Mutations in a minibinder against an Lpp-LpqN domain-containing protein

The target is an Lpp-LpqN domain-containing protein from Streptomycetaceae.

Target sequence: MSTDEIRAIELLSRVSYGRVATSMRAMPFVAPARHIVSDGRVLLRMHRGLGYHRACNGSVVAYGADNFNSGSEHLWSVQFTGTAEIVEPTEEELAAFGPEPEAVDDEAFTPVFMRIEPQFVTVHALDYASETPGTRTAPPSVRRHLHHVA

Starting binder sequence: MEKLSDEEIRERARDILNRYSAAQSKGDYDRMLELKEEMEDVASRSKNPKLAKFVLDFFQANVLLWFVTWGPIFGLTPGQLGKLFSPN

Predicted complex (target, then binder):
């Protein structure tokens, strides 16, 4: 496992929720999900009643998370692209997801779990505090090239 | 047109994705359009329709998620997403 992969997984582990996106057919969508990391793989928990799992299962998806609402001056996002499949999590993985919501709007929450096999990983960063006005000599750095999965 | 092996298609697609990621980091919309055209050309050279579809789906899922995350920060528009996302 490369240092770049370790960094991306570490960033993903700092947050609990992200967004899954798919290009299936001509119907693109972006949906929220709860995630954990297990054995270097991304596992998602979604509400079965929304039906997004059916569009994702067996398909190419992108999953990403960020710290944009953290109030930090050092913003990052990670993005994992690969195939998704419905899985049954282990007891340890279920414990890592923690408590389930009771409901989604007026419907009782019913979980479905998916695993993403990462085939391409990117990290993007935007560093507002990397510059002092009047002293900057270089543009903000971007770290996309540090986190590619072979 | 010249066809490529599955291994060559995967290798070229990964190279394009790396360069696309670099363009994404700068919000370089024009470069992203150029690389989209390169990816479509690579897919058209595949002897394997399932691989060609996989490569294009991979690219589209990546750009969709990137755009909703970073596009507005770079001042990109939904119309620009439409051009990046739509297959030719």
């Amino acid at each position: 496992m490369s240092t770049d992969e370790i960094r991306a997984i570490e960033l993903l582990s700092r947050v609990s929720y992200g967004r899954v996106a798919t290009s299936m057919r001509a119907m693109p969508f972006v949906a929220p999900a709860r995630h954990i990391v297990s054995d270097g793989r991304v596992l998602l928990r979604m509400h079965r009643g929304l039906g997004y799992h059916r569009a994702c299962n067996g398909s190419v998806v992108a999953y990403g998370a960020d710290n944009f609402n953290s109030g930090s001056e050092h913003l990052w996002s990670v993005q994992f692209t690969g195939t998704a499949e419905i899985v049954e999590p282990t007891e340890e993985e279920l414990a890592a997801f923690g408590p389930e919501p009771e409901a989604v709007d007026d419907e009782a929450f019913t979980p479905v779990f998916m695993r993403i096999e990462p085939q391409f990983v990117t990290v993007h960063a935007l560093d507002y505090a990397s510059e002092t006005p009047g002293t900057r000599t270089a543009p903000p750095s971007v770290r996309r090239h540090l986190h590619h999965v072979a | 047109m010249e066809k490529l092996s599955d291994e060559e298609i995967r290798e070229r697609a990964r190279d394009i994705l790396n360069r696309y990621s670099a363009a994404q980091s700068k919000g370089d919309y024009d470069r992203m359009l150029e690389l989209k055209e390169e990816m479509e050309d690579v897919a058209s050279r595949s002897k394997n329709p399932k691989l060609a579809k996989f490569v294009l789906d991979f690219f589209q899922a990546n750009v969709l998620l990137w755009f909703v995350t970073w596009g507005p920060i770079f001042g990109l528009t939904p119309g620009q997403l439409g051009k990046l996302f739509s297959p030719n």

All structures and binding outcomes described here are computed predictions, not measurements.

The first candidate carries Q24K/S25E/D57A. In the starting binder, Gln24 grazes the target's His124, Ser25 hydrogen-bonds to it, and Asp57 rests against target Val60. In this variant, the predicted hold on the target is much weaker. No reliable binding arrangement emerges, so the responsible mutation cannot be identified. The starting design remains the current lead.

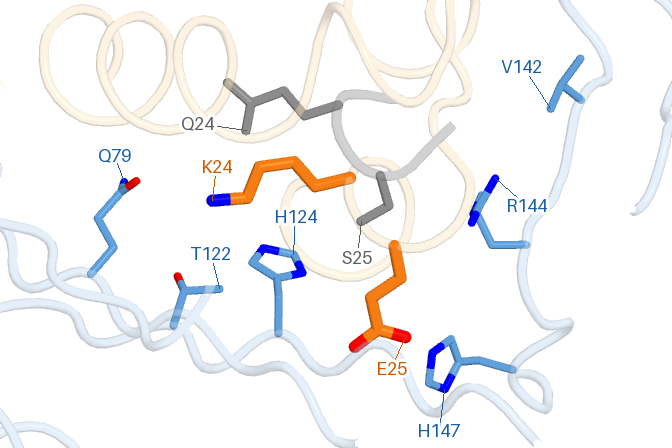
S25E and Q24K near target Thr122, His124 and Arg144, with old side chains gray, new ones orange and target residues blue. Dashes in these pictures mark polar contacts in a single prediction; the discussion ignores those that don't recur across predictions.

R14Q/F58M/Q60F alters binder Arg14, which hydrogen-bonds to the backbone of target Gln119; Phe58, which covers target Val60, Thr81, Gln119 and Phe120; and Gln60, which touches target Ser23. The binder bearing these mutations is predicted to outperform the current lead, and replaces it. Gln14 bonds to the target backbone at Arg144 and Leu146, and Met58 keeps the same partners. Phe60 lies against target Arg25, which also gains a salt bridge from binder Glu40. Better engagement of this arginine may contribute, although no mutation is isolated.

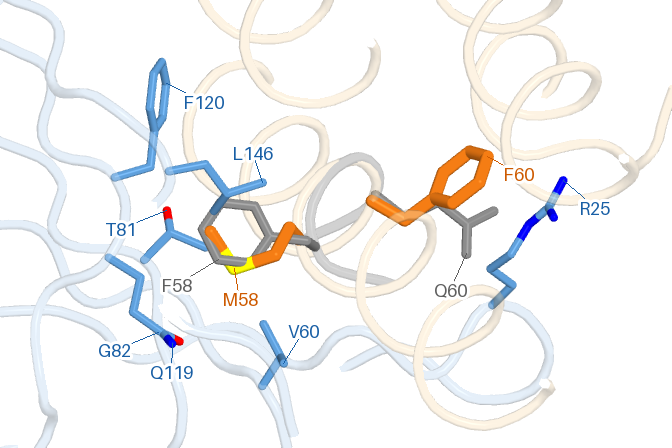
F58M and Q60F with target Arg25, Val60, Thr81, Gln119 and Phe120.

F74Y adds a hydroxyl to binder Phe74, a helix 3 residue with no persistent target contact. The variant looks like a better binder in the prediction and is carried forward. Tyr74 touches and hydrogen-bonds to target His124, whose bond with binder Gln24 disappears, while binder Trp70 gains target Leu75 and Trp76. The hydroxyl may help by offering a polar partner or by settling neighboring side chains.

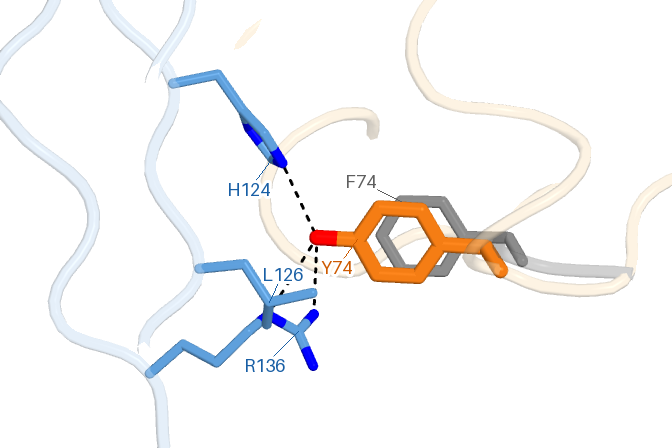
F74Y with target His124, Leu126 and Arg136.

In R10K/V68I/I73L, the original binder Arg10 brushes target Leu146 and Val149, Val68 brushes target Val30, and Ile73 sits against target Phe68. The variant is predicted to engage the target far less strongly than the current lead. Ile68 meets Val30 more fully, but Lys10 disengages, Leu73 leaves Phe68, and binder Tyr74 loses target His124. Leucine's different branching may fit this site poorly.

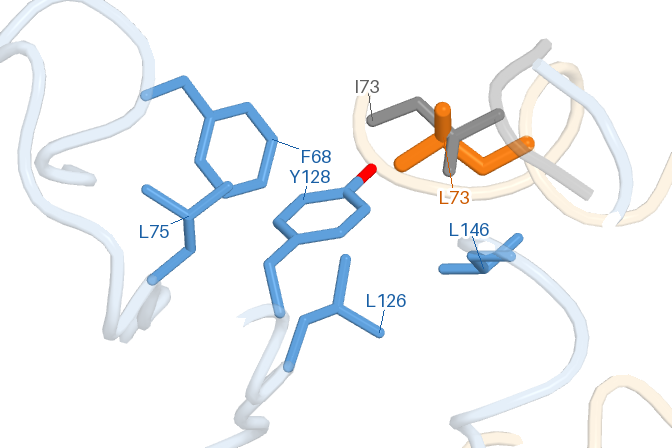
I73L with target Phe68, Leu75 and Leu126.

D6Q/E40Q/L65Q changes the binder's noncontacting Asp6, its salt-bridging Glu40, and Leu65, which lies over target Ala21, Ala62, Tyr63 and Gln79. The predicted hold on the target is weaker. Gln65 adds hydrogen bonds to target Arg19 and Ala62, but neutral Gln40 cannot maintain the salt bridge, and binder Tyr74 again loses target His124. The new bonds may not repay the cost of burying a polar group.

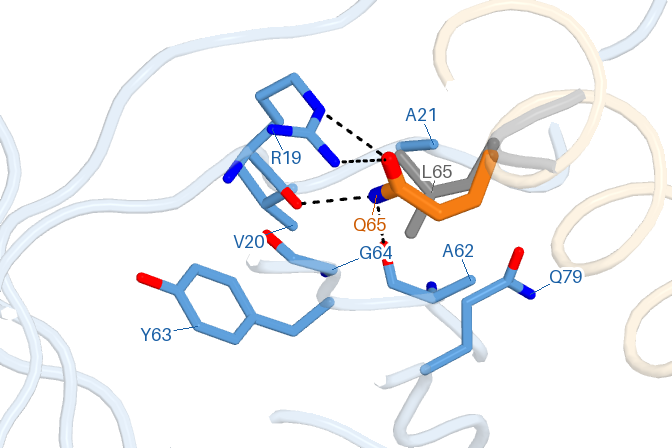
L65Q with target Arg19, Ala21, Ala62, Tyr63 and Gln79.

S21L/M58S/W70Q replaces binder Ser21, in slight contact with target Phe120 and Thr122; Met58, on the Val60 patch; and Trp70, which spans target Phe68, Leu75 to Ser77 and His124 to Leu126. This binder is predicted to underperform the current lead by a wide margin. Gln70 retains only a hydrogen bond to target Ser77, Ser58 bonds to Thr81 but loses Val60, and the binder moves. Reduced nonpolar burial is a likely cause.

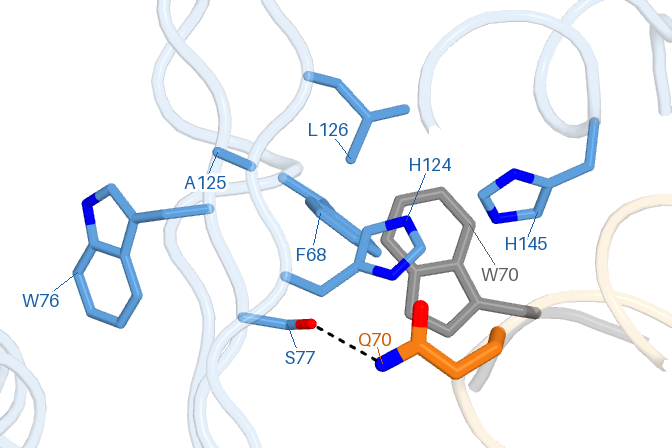
W70Q with target Phe68, Ser77, His124 and Leu126.

K26S/W70Y/Y74F alters the binder's noncontacting Lys26, the broadly engaged Trp70, and Tyr74 beside target His124. The modelled variant looks like a much worse binder. Tyr70 turns toward target Asp66 and Phe68, Phe74 disengages, and the binder repositions. A smaller ring probably cannot reproduce tryptophan's coverage, although the loss of the Tyr74 hydroxyl confounds the comparison.

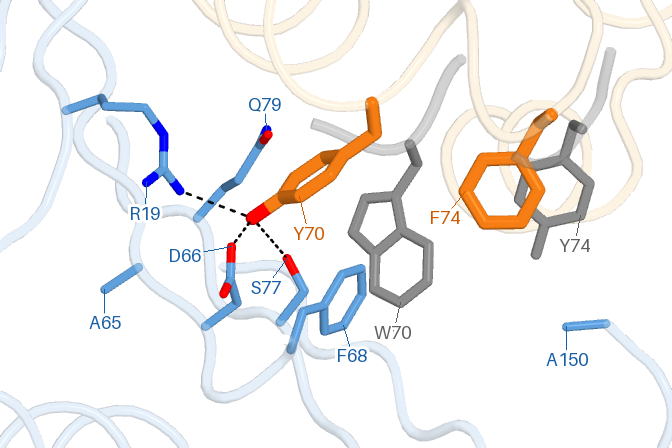
W70Y and Y74F with target Asp66, Phe68 and Ser77.

N62E changes binder Asn62, which lightly contacts target Ala62, Gln79, Thr81, Phe120 and Thr122. The variant is expected to engage the target about as strongly as the current lead, and is not retained. Glu62 hydrogen-bonds to target Gln79 and Thr81 and touches Phe120. The cost of removing water from a carboxylate may offset these gains.

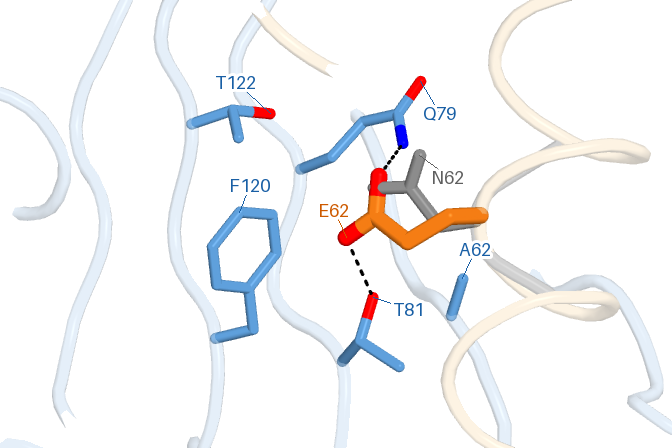
N62E with target Gln79, Thr81 and Phe120.

E40N/L64F/L84K affects binder Glu40, paired with target Arg25; Leu84, which grazes that arginine; and Leu64, against target Ala21 and Val30. The predicted hold is much weaker. Phe64 additionally reaches target Pro28, but Asn40 and Lys84 make no lasting contact, and the binder shifts. Removing a negative charge and adding a positive one near Arg25 is plausibly unfavorable.

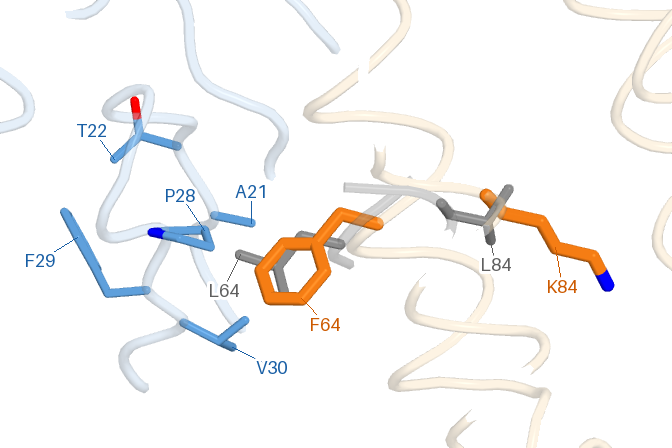
L64F and L84K with target Ala21, Pro28 and Val30.

Y74T/F85W/S86W replaces binder Tyr74, at target His124, and Phe85 and Ser86, which both form backbone hydrogen bonds with target Arg25; Phe85 also leans against it. This binder is predicted to fall far short of the current lead. Thr74 disengages, only Trp85 keeps its backbone bond, and the repositioned binder loses the Glu40 salt bridge. Either the smaller residue 74 or the bulkier tail could be responsible.

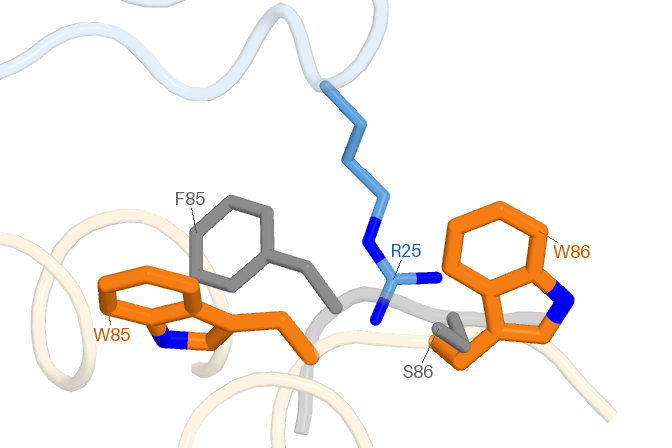
F85W and S86W with target Arg25.

S25H enlarges binder Ser25, a helix 1 residue in marginal contact with target His124. The variant looks like a much worse binder in the model. His25 touches His124 and bonds to the backbone of target Val123, but binder Glu40 loses its salt bridge and Met58 loses target Phe120. A larger side chain here appears to disturb contacts elsewhere.

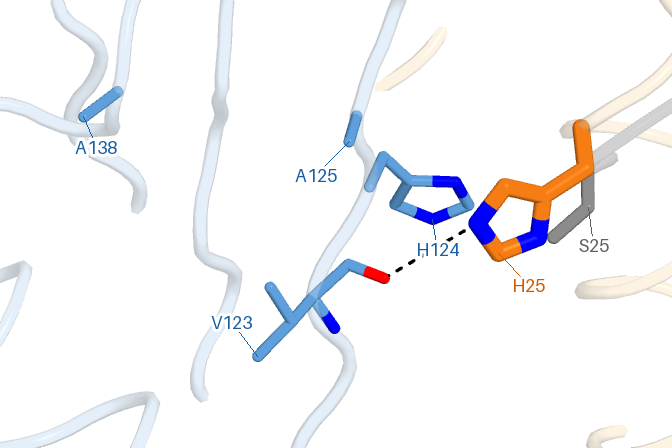
S25H with target Val123, His124 and Ala125.

L17T/L65Y/S86Q changes binder Leu17, against target Phe120; Leu65, over target Ala21 and Ala62; and Ser86, bonded to target Arg25. The variant is predicted to engage the target less strongly than the current lead. Thr17 and Gln86 keep those contacts, and Tyr65 bonds to the target backbone at Gly64 and Ala65. However, binder Trp66 loses its backbone bond with target Gln79, and Tyr74 leaves His124. The larger ring may displace helix 3 slightly.

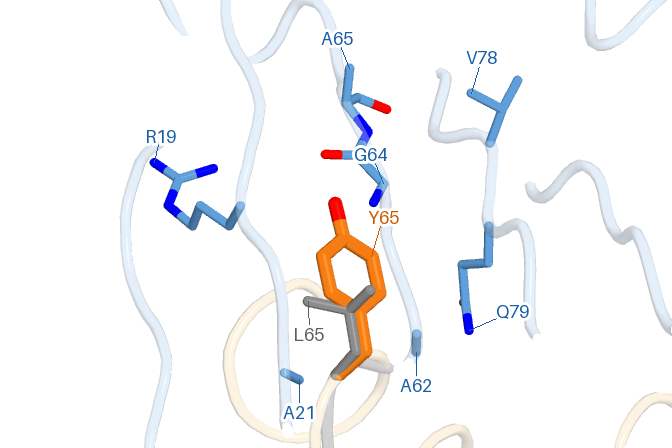
L65Y with target Arg19, Ala21, Gly64, Ala65 and Gln79.

A13E/S25T/K36R alters binder Ala13 and Ser25, which skim target Leu146 and His124 respectively, and Lys36, close to the like-charged target Arg25. The predicted hold is much weaker. Glu13 makes no contact, Arg36 preserves the repulsion, and Thr25 remains marginal while binder Tyr74 loses His124. Crowding at position 25 is possible, but the contacts do not explain so large a decline.

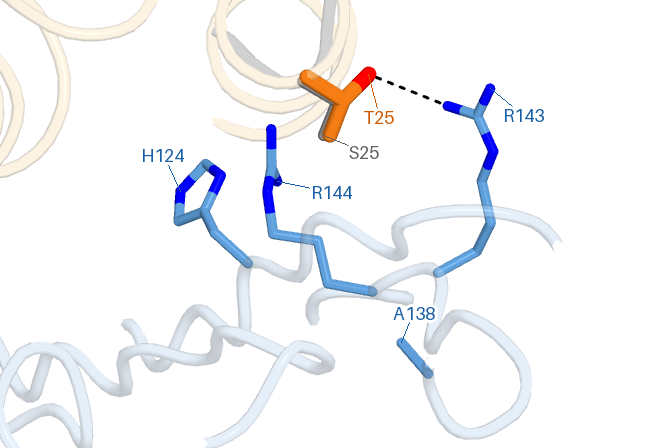
S25T with target His124, Ala138 and Arg144.

Y20L/S21N/L76F changes binder Tyr20 and Leu76, both free of persistent target contacts, and Ser21, at the edge of target Phe120 and Thr122. This binder is predicted to outperform the current lead and takes its place. Asn21 touches target Thr122 and hydrogen-bonds to His124, whose bond with binder Tyr74 is lost. Binder Asn62 also regains a backbone bond with target Gln79. Asparagine's longer polar reach is a plausible benefit, though Leu20 and Phe76 could act indirectly.

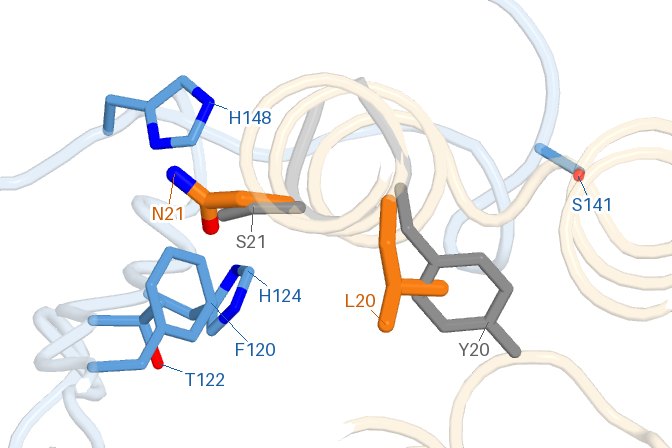
S21N and Y20L with target Phe120, Thr122 and His124.

L17Y/L84F/P87A replaces binder Leu17, against target Phe120, and Leu84 and Pro87, both glancing off target Arg25. The modelled variant looks like a much worse binder. Tyr17 still meets Phe120, but Phe84 and Ala87 disengage, the binder moves, and Asn21 loses its bond to target His124. Added bulk at position 17 may push helix 1 out of place.

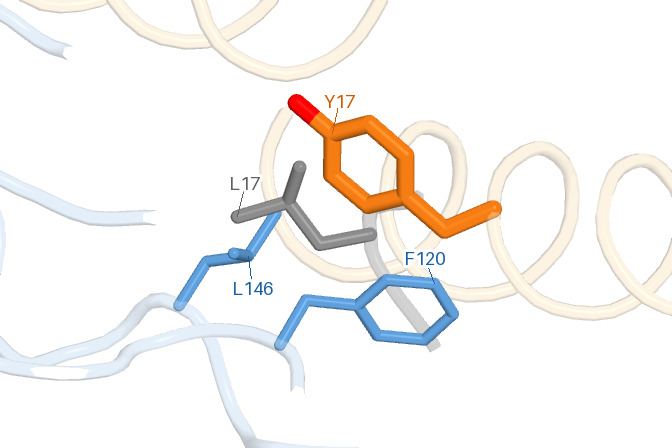
L17Y with target Phe120 and Leu146.

L17I/F60Q/I73L changes binder Leu17, Phe60 and Ile73, which rest against target Phe120, Arg25 and Phe68 respectively. The variant is expected to engage the target far less strongly than the current lead. Ile17 keeps its partner, Gln60 bonds to target Ser23 instead, and Leu73 again leaves Phe68. The binder shifts and its Glu40 salt bridge breaks. The lost contacts with Arg25 and Phe68 may both matter.

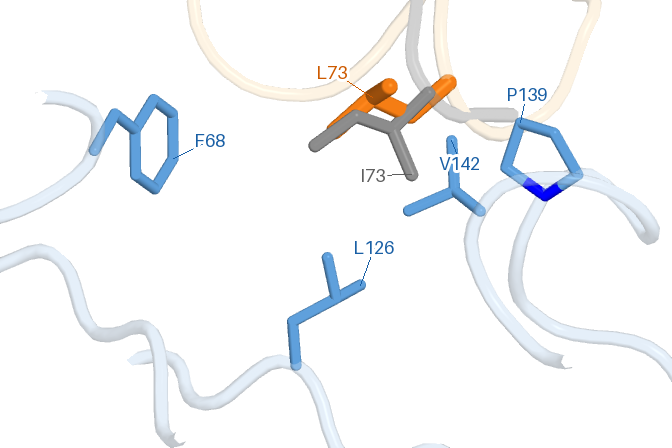
I73L with target Phe68, Leu126 and Pro139.

Y74A truncates binder Tyr74, which in the current lead no longer contacts the target consistently. The predicted hold is much weaker. Ala74 only grazes target Arg136, and the binder repositions. Direct contacts do not explain this result; the ring may support the binder's own structure around the interface.

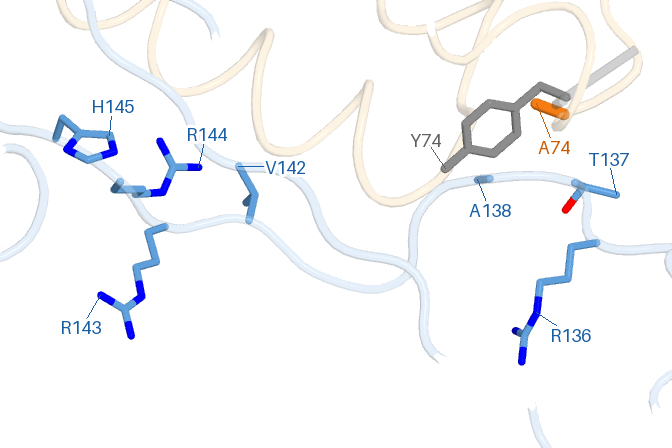
Y74A with target Arg136, Ala138 and Arg144.

M58R/N62S/G75Y alters binder Met58, on target Val60, Thr81, Gln119 and Phe120; Asn62, with its backbone bond to target Gln79; and the noncontacting loop residue Gly75. This binder is predicted to underperform the current lead severely. The model finds no dependable binding arrangement. A charge on the largely nonpolar patch or the loss of a flexible loop glycine could be the cause.

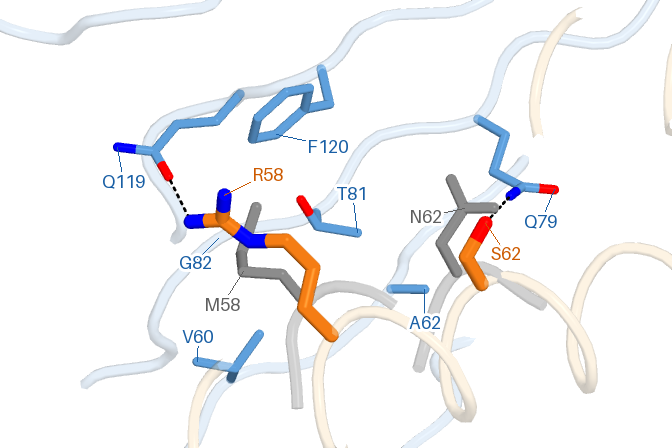
M58R and N62S with target Val60, Gln79, Thr81 and Phe120.

The best design overall combines R14Q/F58M/Q60F, F74Y and Y20L/S21N/L76F. It is predicted to bind far better than the starting design, with a confidently modelled interface.

Final binder sequence: MEKLSDEEIRERAQDILNRLNAAQSKGDYDRMLELKEEMEDVASRSKNPKLAKFVLDMFFANVLLWFVTWGPIYGFTPGQLGKLFSPN

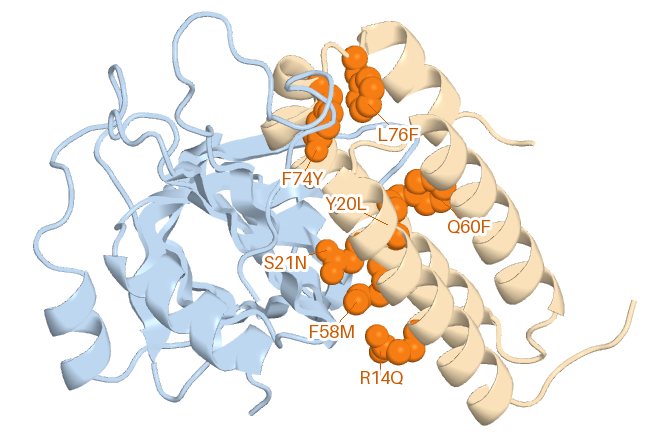
The final complex, with the target pale blue, the binder pale orange and side chains that differ from the start as orange spheres.

The predictions favor an interface carried by nonpolar side chains on binder helix 3: Phe54 and Met58 at target Val60, Leu64 and Leu65 around target Ala21, Trp70 across target Ser77 and His124 to Leu126, and Ile73 at target Phe68. On helix 1, they favor Leu17 against target Phe120, with the compact polar residues Asn21 and Ser25 facing target His124. Target Arg25 appears best served by the binder's acidic Glu40, aromatic Phe60 and backbone at Phe85 and Ser86. Tyrosine is preferred at binder position 74, even without a lasting contact.

Single mutations argue against histidine at binder position 25 and alanine at 74. Combined mutations suggest, less firmly, avoiding polar residues at 58 and 65, smaller residues at 70, leucine at 73, replacement of Leu17, and loss of the charge at 40. Extra hydrogen bonds alone do not reliably improve predicted binding, particularly when existing contacts are displaced.